# Designing a minibinder against O-acyl-ADP-ribose deacylase 1

A tyrosine on the last strand of O-acyl-ADP-ribose deacylase 1 offers a binder a broad aromatic surface. The starting design, a 63-residue minibinder, surrounds it with side chains from two helices and a loop, and pairs two strands with the target's own. All structures and binding outcomes here are computed predictions, not measurements.

Target sequence: MSAGIAAIFKKKFGGVQELLNQHKKTGDVAILKRETRYIYYLISKNKYFHKPTYDNLRKSLEAMKIHCLNNAVTHISMPKIGCGLDRLDWKKVSTMLEEVFEDTNIHITVYTL

Starting binder: MTLTIPSGPEAGRAYERMTRLAERIRAALGLADDEPQEIVGSPNGPEDVERFLDLLEEEAEAQ

The predicted pose of the binder on its target:
């Protein structure tokens, strides 16, 4: 019973174990490299305390920015982040994206419905 | 920096695929569905996003 659907997916998708082995916490970013591409998994919420997710999201974005600059990433594609069940205000999130990345030449593409 | 928000059915499909992949990874990590964890990729350009997602989804489905 302890080995459910998640455990089966974890066995088949090596990326899950790779993310777990990084031991990242709220306010950081876990990173997978596949071929010439990076996948950033932003860790923006602490399960035990409901802190404002804007602060943690900004920290994760700053960690991602640093990795992008160190690895010559020039284009980032993302969904409209933060707007799921916690319903962060997209106007605030987009302003945060602009502020965090303003001193870079990175192109950000945001996908939404 | 430059911020672009494409419109149209292709952009919507890319959004749906990204969010579905994020949900599968969150489930595998043991996180609740209502916790905001986001996947951001660095594809080689907008035209590469669909192929990038194809590769990740194929990796996730391999047996």
């Amino acid at each position: 019973m302890s080995a459910g659907i998640a455990a089966i997916f974890k066995k088949k998708f090596g990326g899950v174990q790779e993310l777990l082995n990084q031991h990242k916490k709220t306010g950081d970013v876990a990173i997978l490299k596949r071929e010439t591409r990076y996948i950033y998994y932003l860790i923006s919420k602490n399960k035990y305390f409901h802190k404002p997710t804007y602060d943690n999201l900004r920290k994760s974005l700053e960690a991602m920015k640093i990795h992008c600059l160190n690895n010559a990433v020039t284009h980032i594609s993302m969904p409209k982040i933060g707007c799921g069940l916690d319903r962060l205000d997209w106007k605030k999130v987009s302003t945060m994206l602009e502020e965090v990345f303003e001193d870079t030449n990175i192109h950000i593409t945001v996908y939404t419905l | 920096m430059t911020l672009t928000i494409p419109s149209g059915p292709e952009a919507g499909r890319a959004y749906e695929r990204m969010t579905r992949l994020a949900e599968r990874i969150r489930a595998a990590l043991g996180l609740a569905d209502d916790e905001p964890q986001e996947i951001v990729g660095s594809p080689n350009g907008p035209e590469d996003v669909e192929r990038f997602l194809d590769l990740l989804e194929e990796e996730a489905e391999a047996q």

Each trial mutates the template, meaning the best design so far. Mutated positions always belong to the binder.

## The second strand and its surroundings

Trial 1 changes Q to V at position 37 and E to Y at position 38, both in the second strand, and the pair is expected to help. V37 keeps contact with target Y41 but gives up I43. The tyrosine still touches target L42 and I81, and now packs against and hydrogen-bonds to D86. A neutral ring plausibly suits this oily patch beside an acid better than glutamate does, though neither mutation is tested alone. Both enter the template.

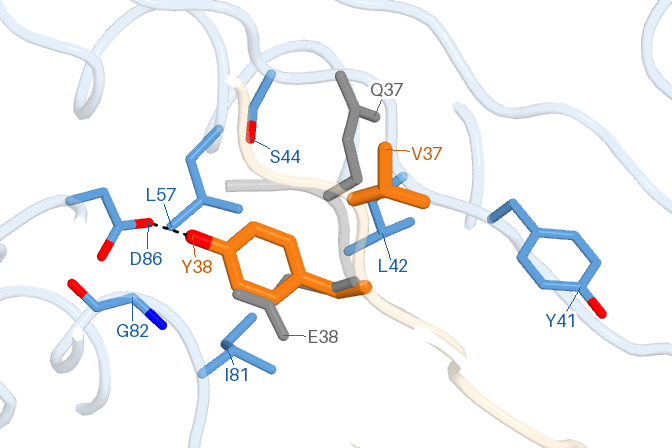
E to Y at 38 and Q to V at 37 near target Y41, L42, I81 and D86, with old side chains gray, new ones orange and target residues blue. Here and below, any dashes link polar atoms that lie close in one sampled model; a bond that most other predictions lack is treated as absent in the text.

Trial 2, D to L at position 34 with E to A at position 59, gives a poorer predicted binder. The loop residue 34 leaves target K47 for Y41 and I43, while alanine in the second helix cannot keep the salt bridge to target R34. The pose shifts, and binder Y38 loses its backbone bond to target L42. The template stands.

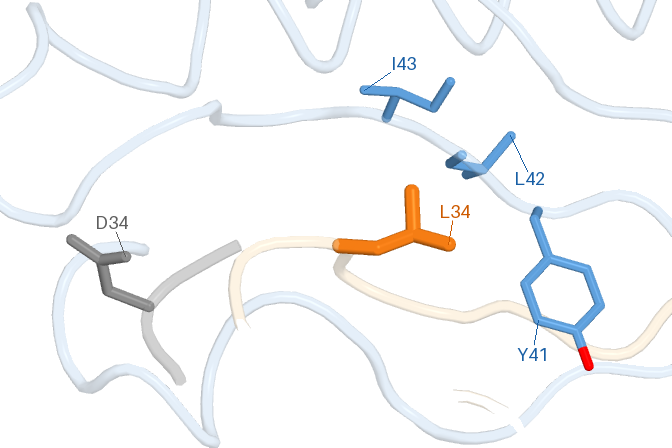
D to L at 34 near target Y41, L42 and I43, with the old binder overlaid on the new pose.

In trial 3, M to R at position 1 and E to K at position 35 are expected to hurt. Methionine lies against target E98, F101 and I108, whereas arginine only grazes H107, and backbone bonds to target T104, I106 and L42 disappear. In the second strand, residue 35 moves from target K45 to L85, perhaps repelled by the like charge. Neither mutation is kept.

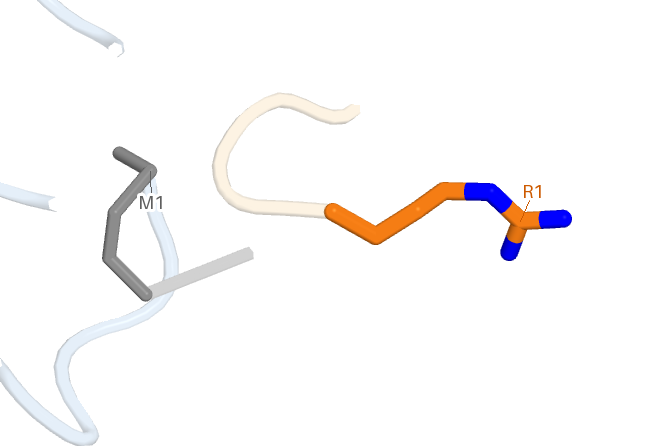
M to R at 1, with the old binder overlaid on the new pose and no target residue close enough to draw.

Trial 4 changes P to R at position 36 and yields a better predicted binder. Proline has no amide hydrogen to donate, which limits strand pairing. Arginine forms a backbone bond with target S44 and lies along L85 and the oppositely charged D86, while binder D34 gains a backbone bond to target N46. The longer pairing may explain the gain, and R36 joins the template.

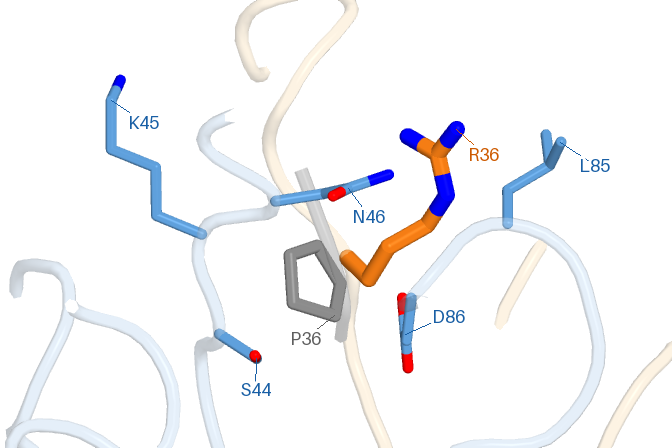
P to R at 36 beside target S44, N46, L85 and D86.

## The first helix

Trial 5 combines E to I at position 16 with M to R at position 18, and is expected to hurt greatly. Residue 16 touches target L113 either way. M18 nestles among target S77, M78, P79 and Y111; arginine hydrogen-bonds to S77 but loses Y111. A charge in this largely nonpolar site is the likelier problem, and the pair is discarded.

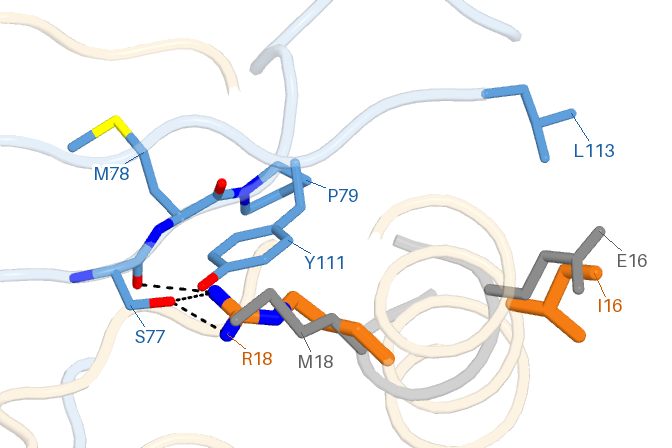
M to R at 18 and E to I at 16 near target S77, M78, P79, Y111 and L113.

With A to V at position 14 and L to K at position 29, trial 6 leaves predicted binding about the same. Valine meets target Y111 as alanine does, and lysine keeps target L20 while losing L19. Its long hydrocarbon stem may partly stand in for leucine. The template is unchanged.

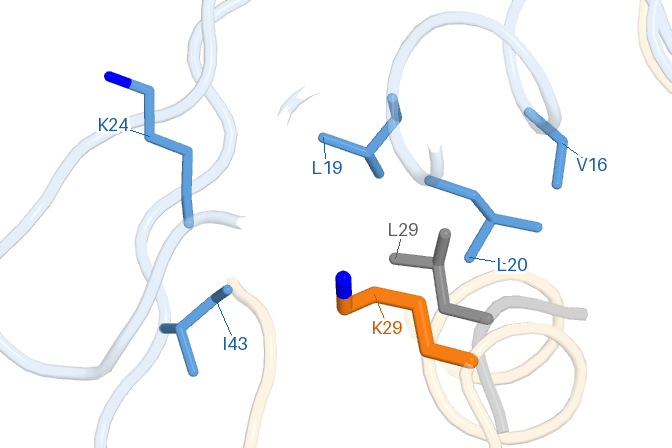
L to K at 29 near target V16, L19 and L20.

## The binder's N-terminus and charged contacts

Trial 7, M to I at position 1, is expected to hurt. Isoleucine retains target F101 and the backbone bond to T104, trading E98 for E102 and I108. These contacts do not clearly explain the loss, although a branched side chain may fit less well than a flexible one. M1 stays.

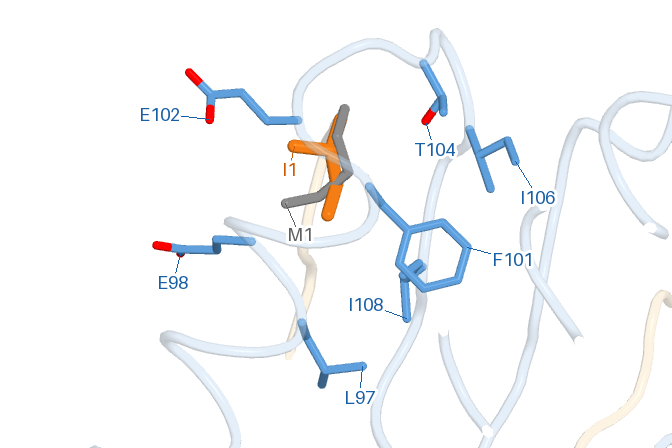
M to I at 1 among target E98, F101, E102 and I108.

Trial 8 makes E to K at position 35 and D to N at position 48, producing a poorer predicted binder. Residue 35 only brushes the target in either form. In the second helix, neutral asparagine gives up the salt bridge to target R37, and binder D34 also loses its bridge to target K45. Weaker charge pairing is a reasonable explanation, and both acids are retained.

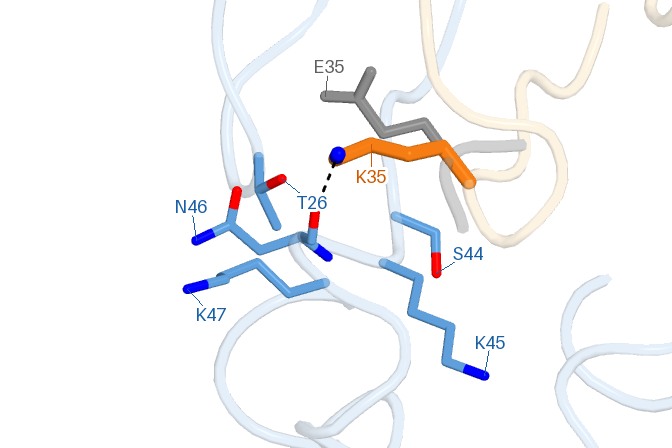
E to K at 35 near target T26, K45 and N46.

T to S at position 2, in trial 9, makes little predicted difference. This first-strand residue keeps its backbone bonds to target I106 and I108, and swaps packing on H107 for a hydrogen bond. The backbone seems to matter more than the methyl group. The template keeps threonine.

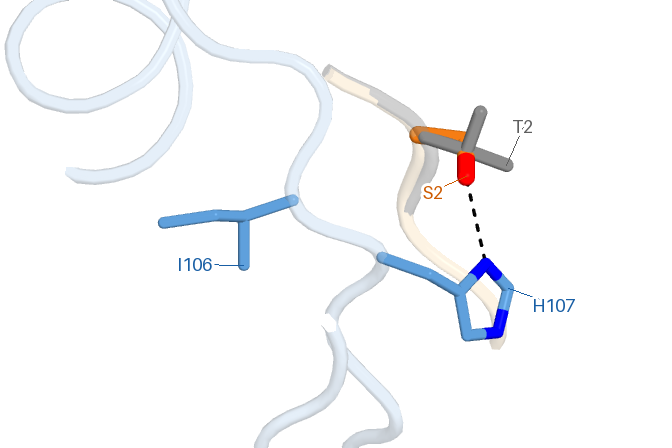
T to S at 2 beside target I106 and H107.

## Around the target's C-terminus

Trial 10 pairs G to N at position 12 with L to F at position 55, and is expected to hurt. Both helical positions go from marginal contact to packing, on target L113 and R34 respectively, but binder M18 loses target Y111. Added bulk at the rim may disturb more central packing. The pair is dropped.

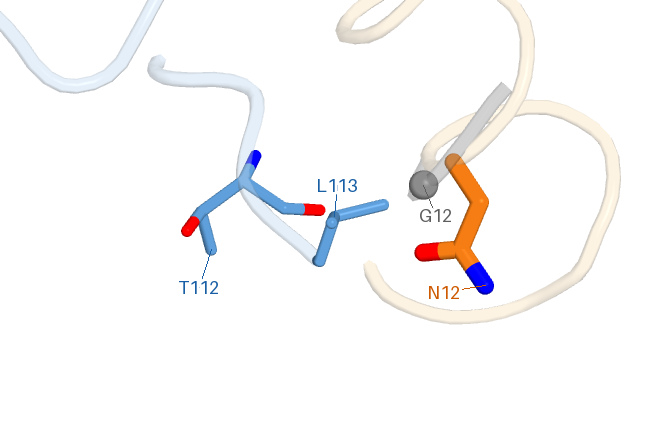
G to N at 12 near target T112 and L113.

Trial 11 changes Y to M at position 15 and V to A at position 37, and the result is a far poorer predicted binder. In the first helix, methionine preserves the tyrosine's contacts with target P79, Y111, T112 and L113 and adds K80. Alanine still touches target Y41. Binder D34 loses its salt bridge to target K45, but the contacts hardly account for so large a drop; losing a flat ring and a strand-favoring valine may contribute. The template remains.

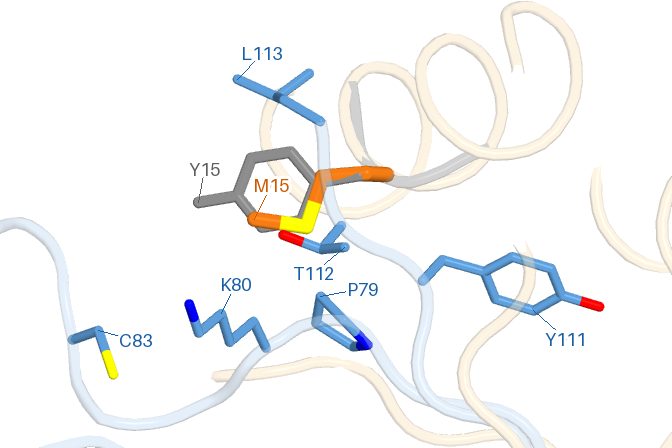
Y to M at 15 among target P79, K80, Y111 and L113.

In trial 12, M to A at position 18 with R to V at position 36 is expected to hurt severely. Alanine makes no steady contact, vacating the site between target P79 and Y111. Valine keeps the backbone bond to target S44 but loses L85 and D86. Either loss could matter, and neither mutation is carried forward.

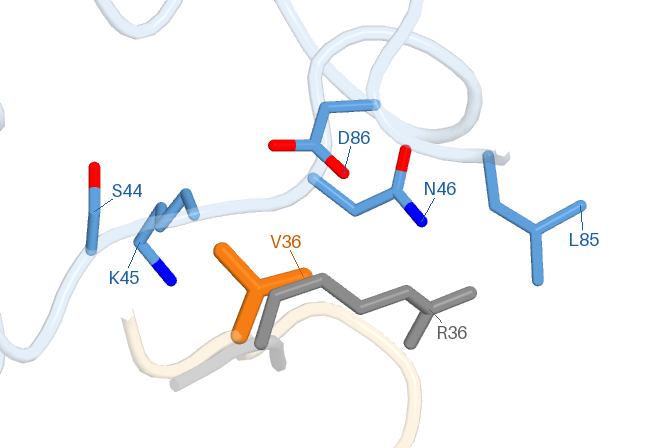
R to V at 36 near target S44, N46, L85 and D86.

Trial 13, P to T at position 6, is predicted to be roughly neutral. This loop residue stays on target Y111, leaves T109, and gains backbone bonds to V110 and T112. Meanwhile binder M18 loses target S77 and binder V49 loses target Y111, which may offset the new bonds. Proline is retained.

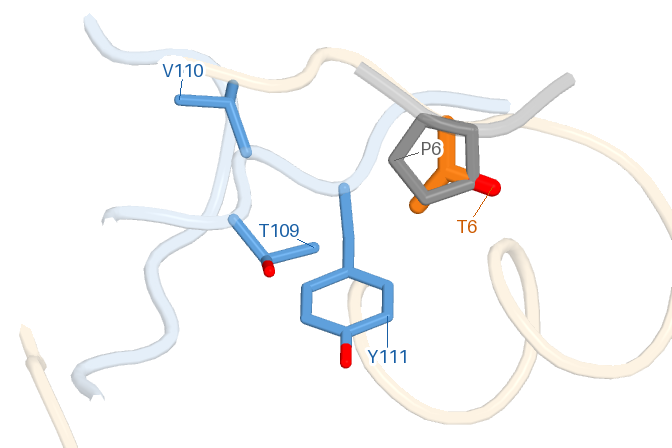
P to T at 6 alongside target T109, V110 and Y111.

Y to H at position 15 and E to I at position 59 make trial 14 a poorer predicted binder. The smaller, more polar ring keeps the tyrosine's neighbors and hydrogen-bonds to the backbone of target Y111. Isoleucine forfeits the salt bridge to target R34, as alanine does in trial 2, so that bridge may be valuable. The template does not change.

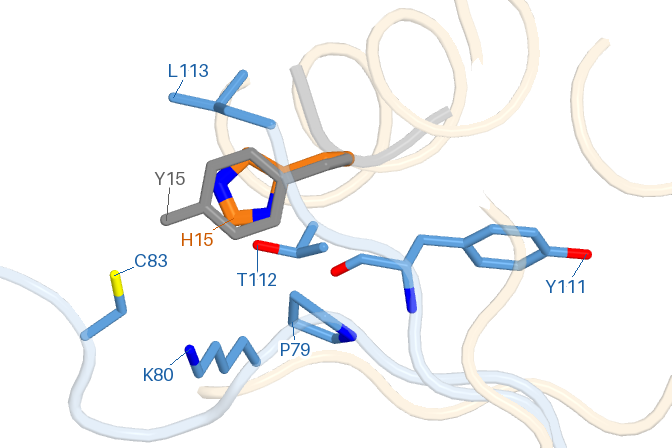
Y to H at 15 among target P79, Y111, T112 and L113.

## The loop after the second strand and the helix faces

Trial 15 introduces S to I at position 42 and N to T at position 44, which are expected to hurt. The original loop hydrogen-bonds to target Y38 and T36, while the mutated one bonds to H75 and S77 instead. Binder V40 also loses target I76 and M78, suggesting that the rearranged loop unsettles the strand before it. Both mutations are set aside.

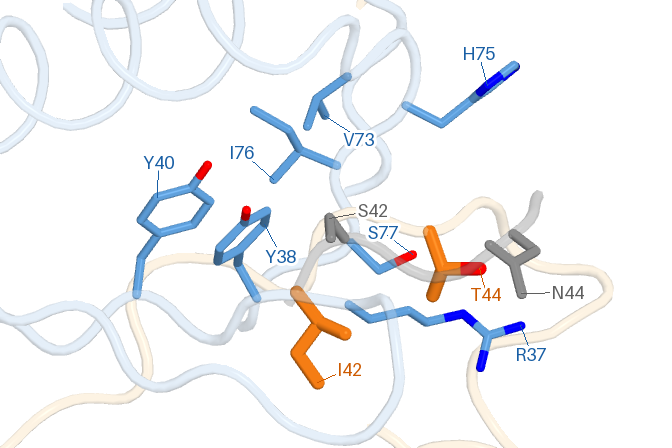
S to I at 42 and N to T at 44 near target Y38, V73, H75 and S77.

Trial 16 changes I to V at position 25 and L to A at position 56, giving a better predicted binder. The smaller side chains, one on each helix, still touch target Y41 and I39 respectively. Elsewhere, binder I5, E35 and Y38 gain contact with target V110, K45 and L57, while binder F52 loses target R37. Less bulk may let the binder settle more closely, though the two effects cannot be separated. Both are adopted.

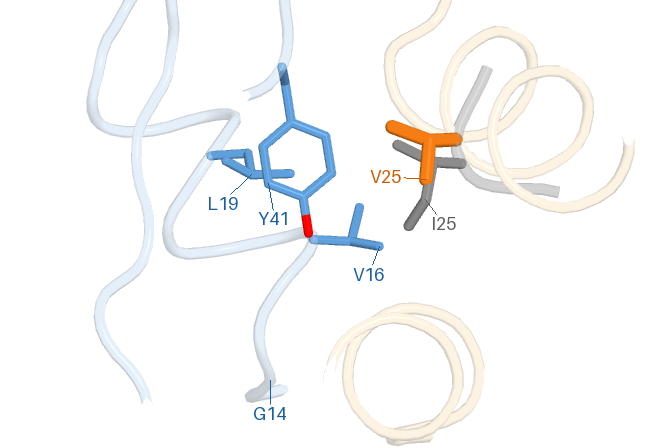
I to V at 25 near target V16, L19 and Y41.

## What the target asks of a binder

The best design comes from trial 16 and is a far better predicted binder than the start, with a confidently modelled interface. It carries V25, R36, V37, Y38 and A56.

Final binder: MTLTIPSGPEAGRAYERMTRLAERVRAALGLADDERVYIVGSPNGPEDVERFLDLAEEEAEAQ

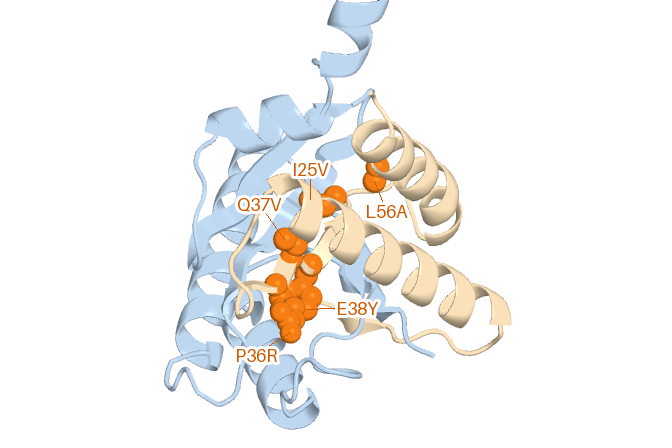
The final complex, with the target pale blue, the binder pale orange and side chains that differ from the start as orange spheres.

The predictions favor two paired strands: binder positions 2 and 4 along target I106 to V110, and positions 36 to 42 along target Y38 to S44. Position 36 does better with arginine, which can pair its backbone and reach target D86, than with proline. Valine at 37 with tyrosine at 38 suits the patch formed by target Y41, L42, I81 and D86.

Around target P79 and Y111, the favored side chains are tyrosine at binder position 15 and methionine at 18. Methionine is also preferred at position 1, against target F101, and the smaller nonpolar pair at 25 and 56. Acids at binder positions 34, 48 and 59 complement target K45, R37 and R34, while S42 and N44 supply the loop's hydrogen bonds.

Much of this evidence comes from paired mutations. With that limit, the predictions argue against charging or emptying position 18, removing those acids, putting lysine at 35, enlarging 12 and 55 together, or placing branched side chains at 42 and 44.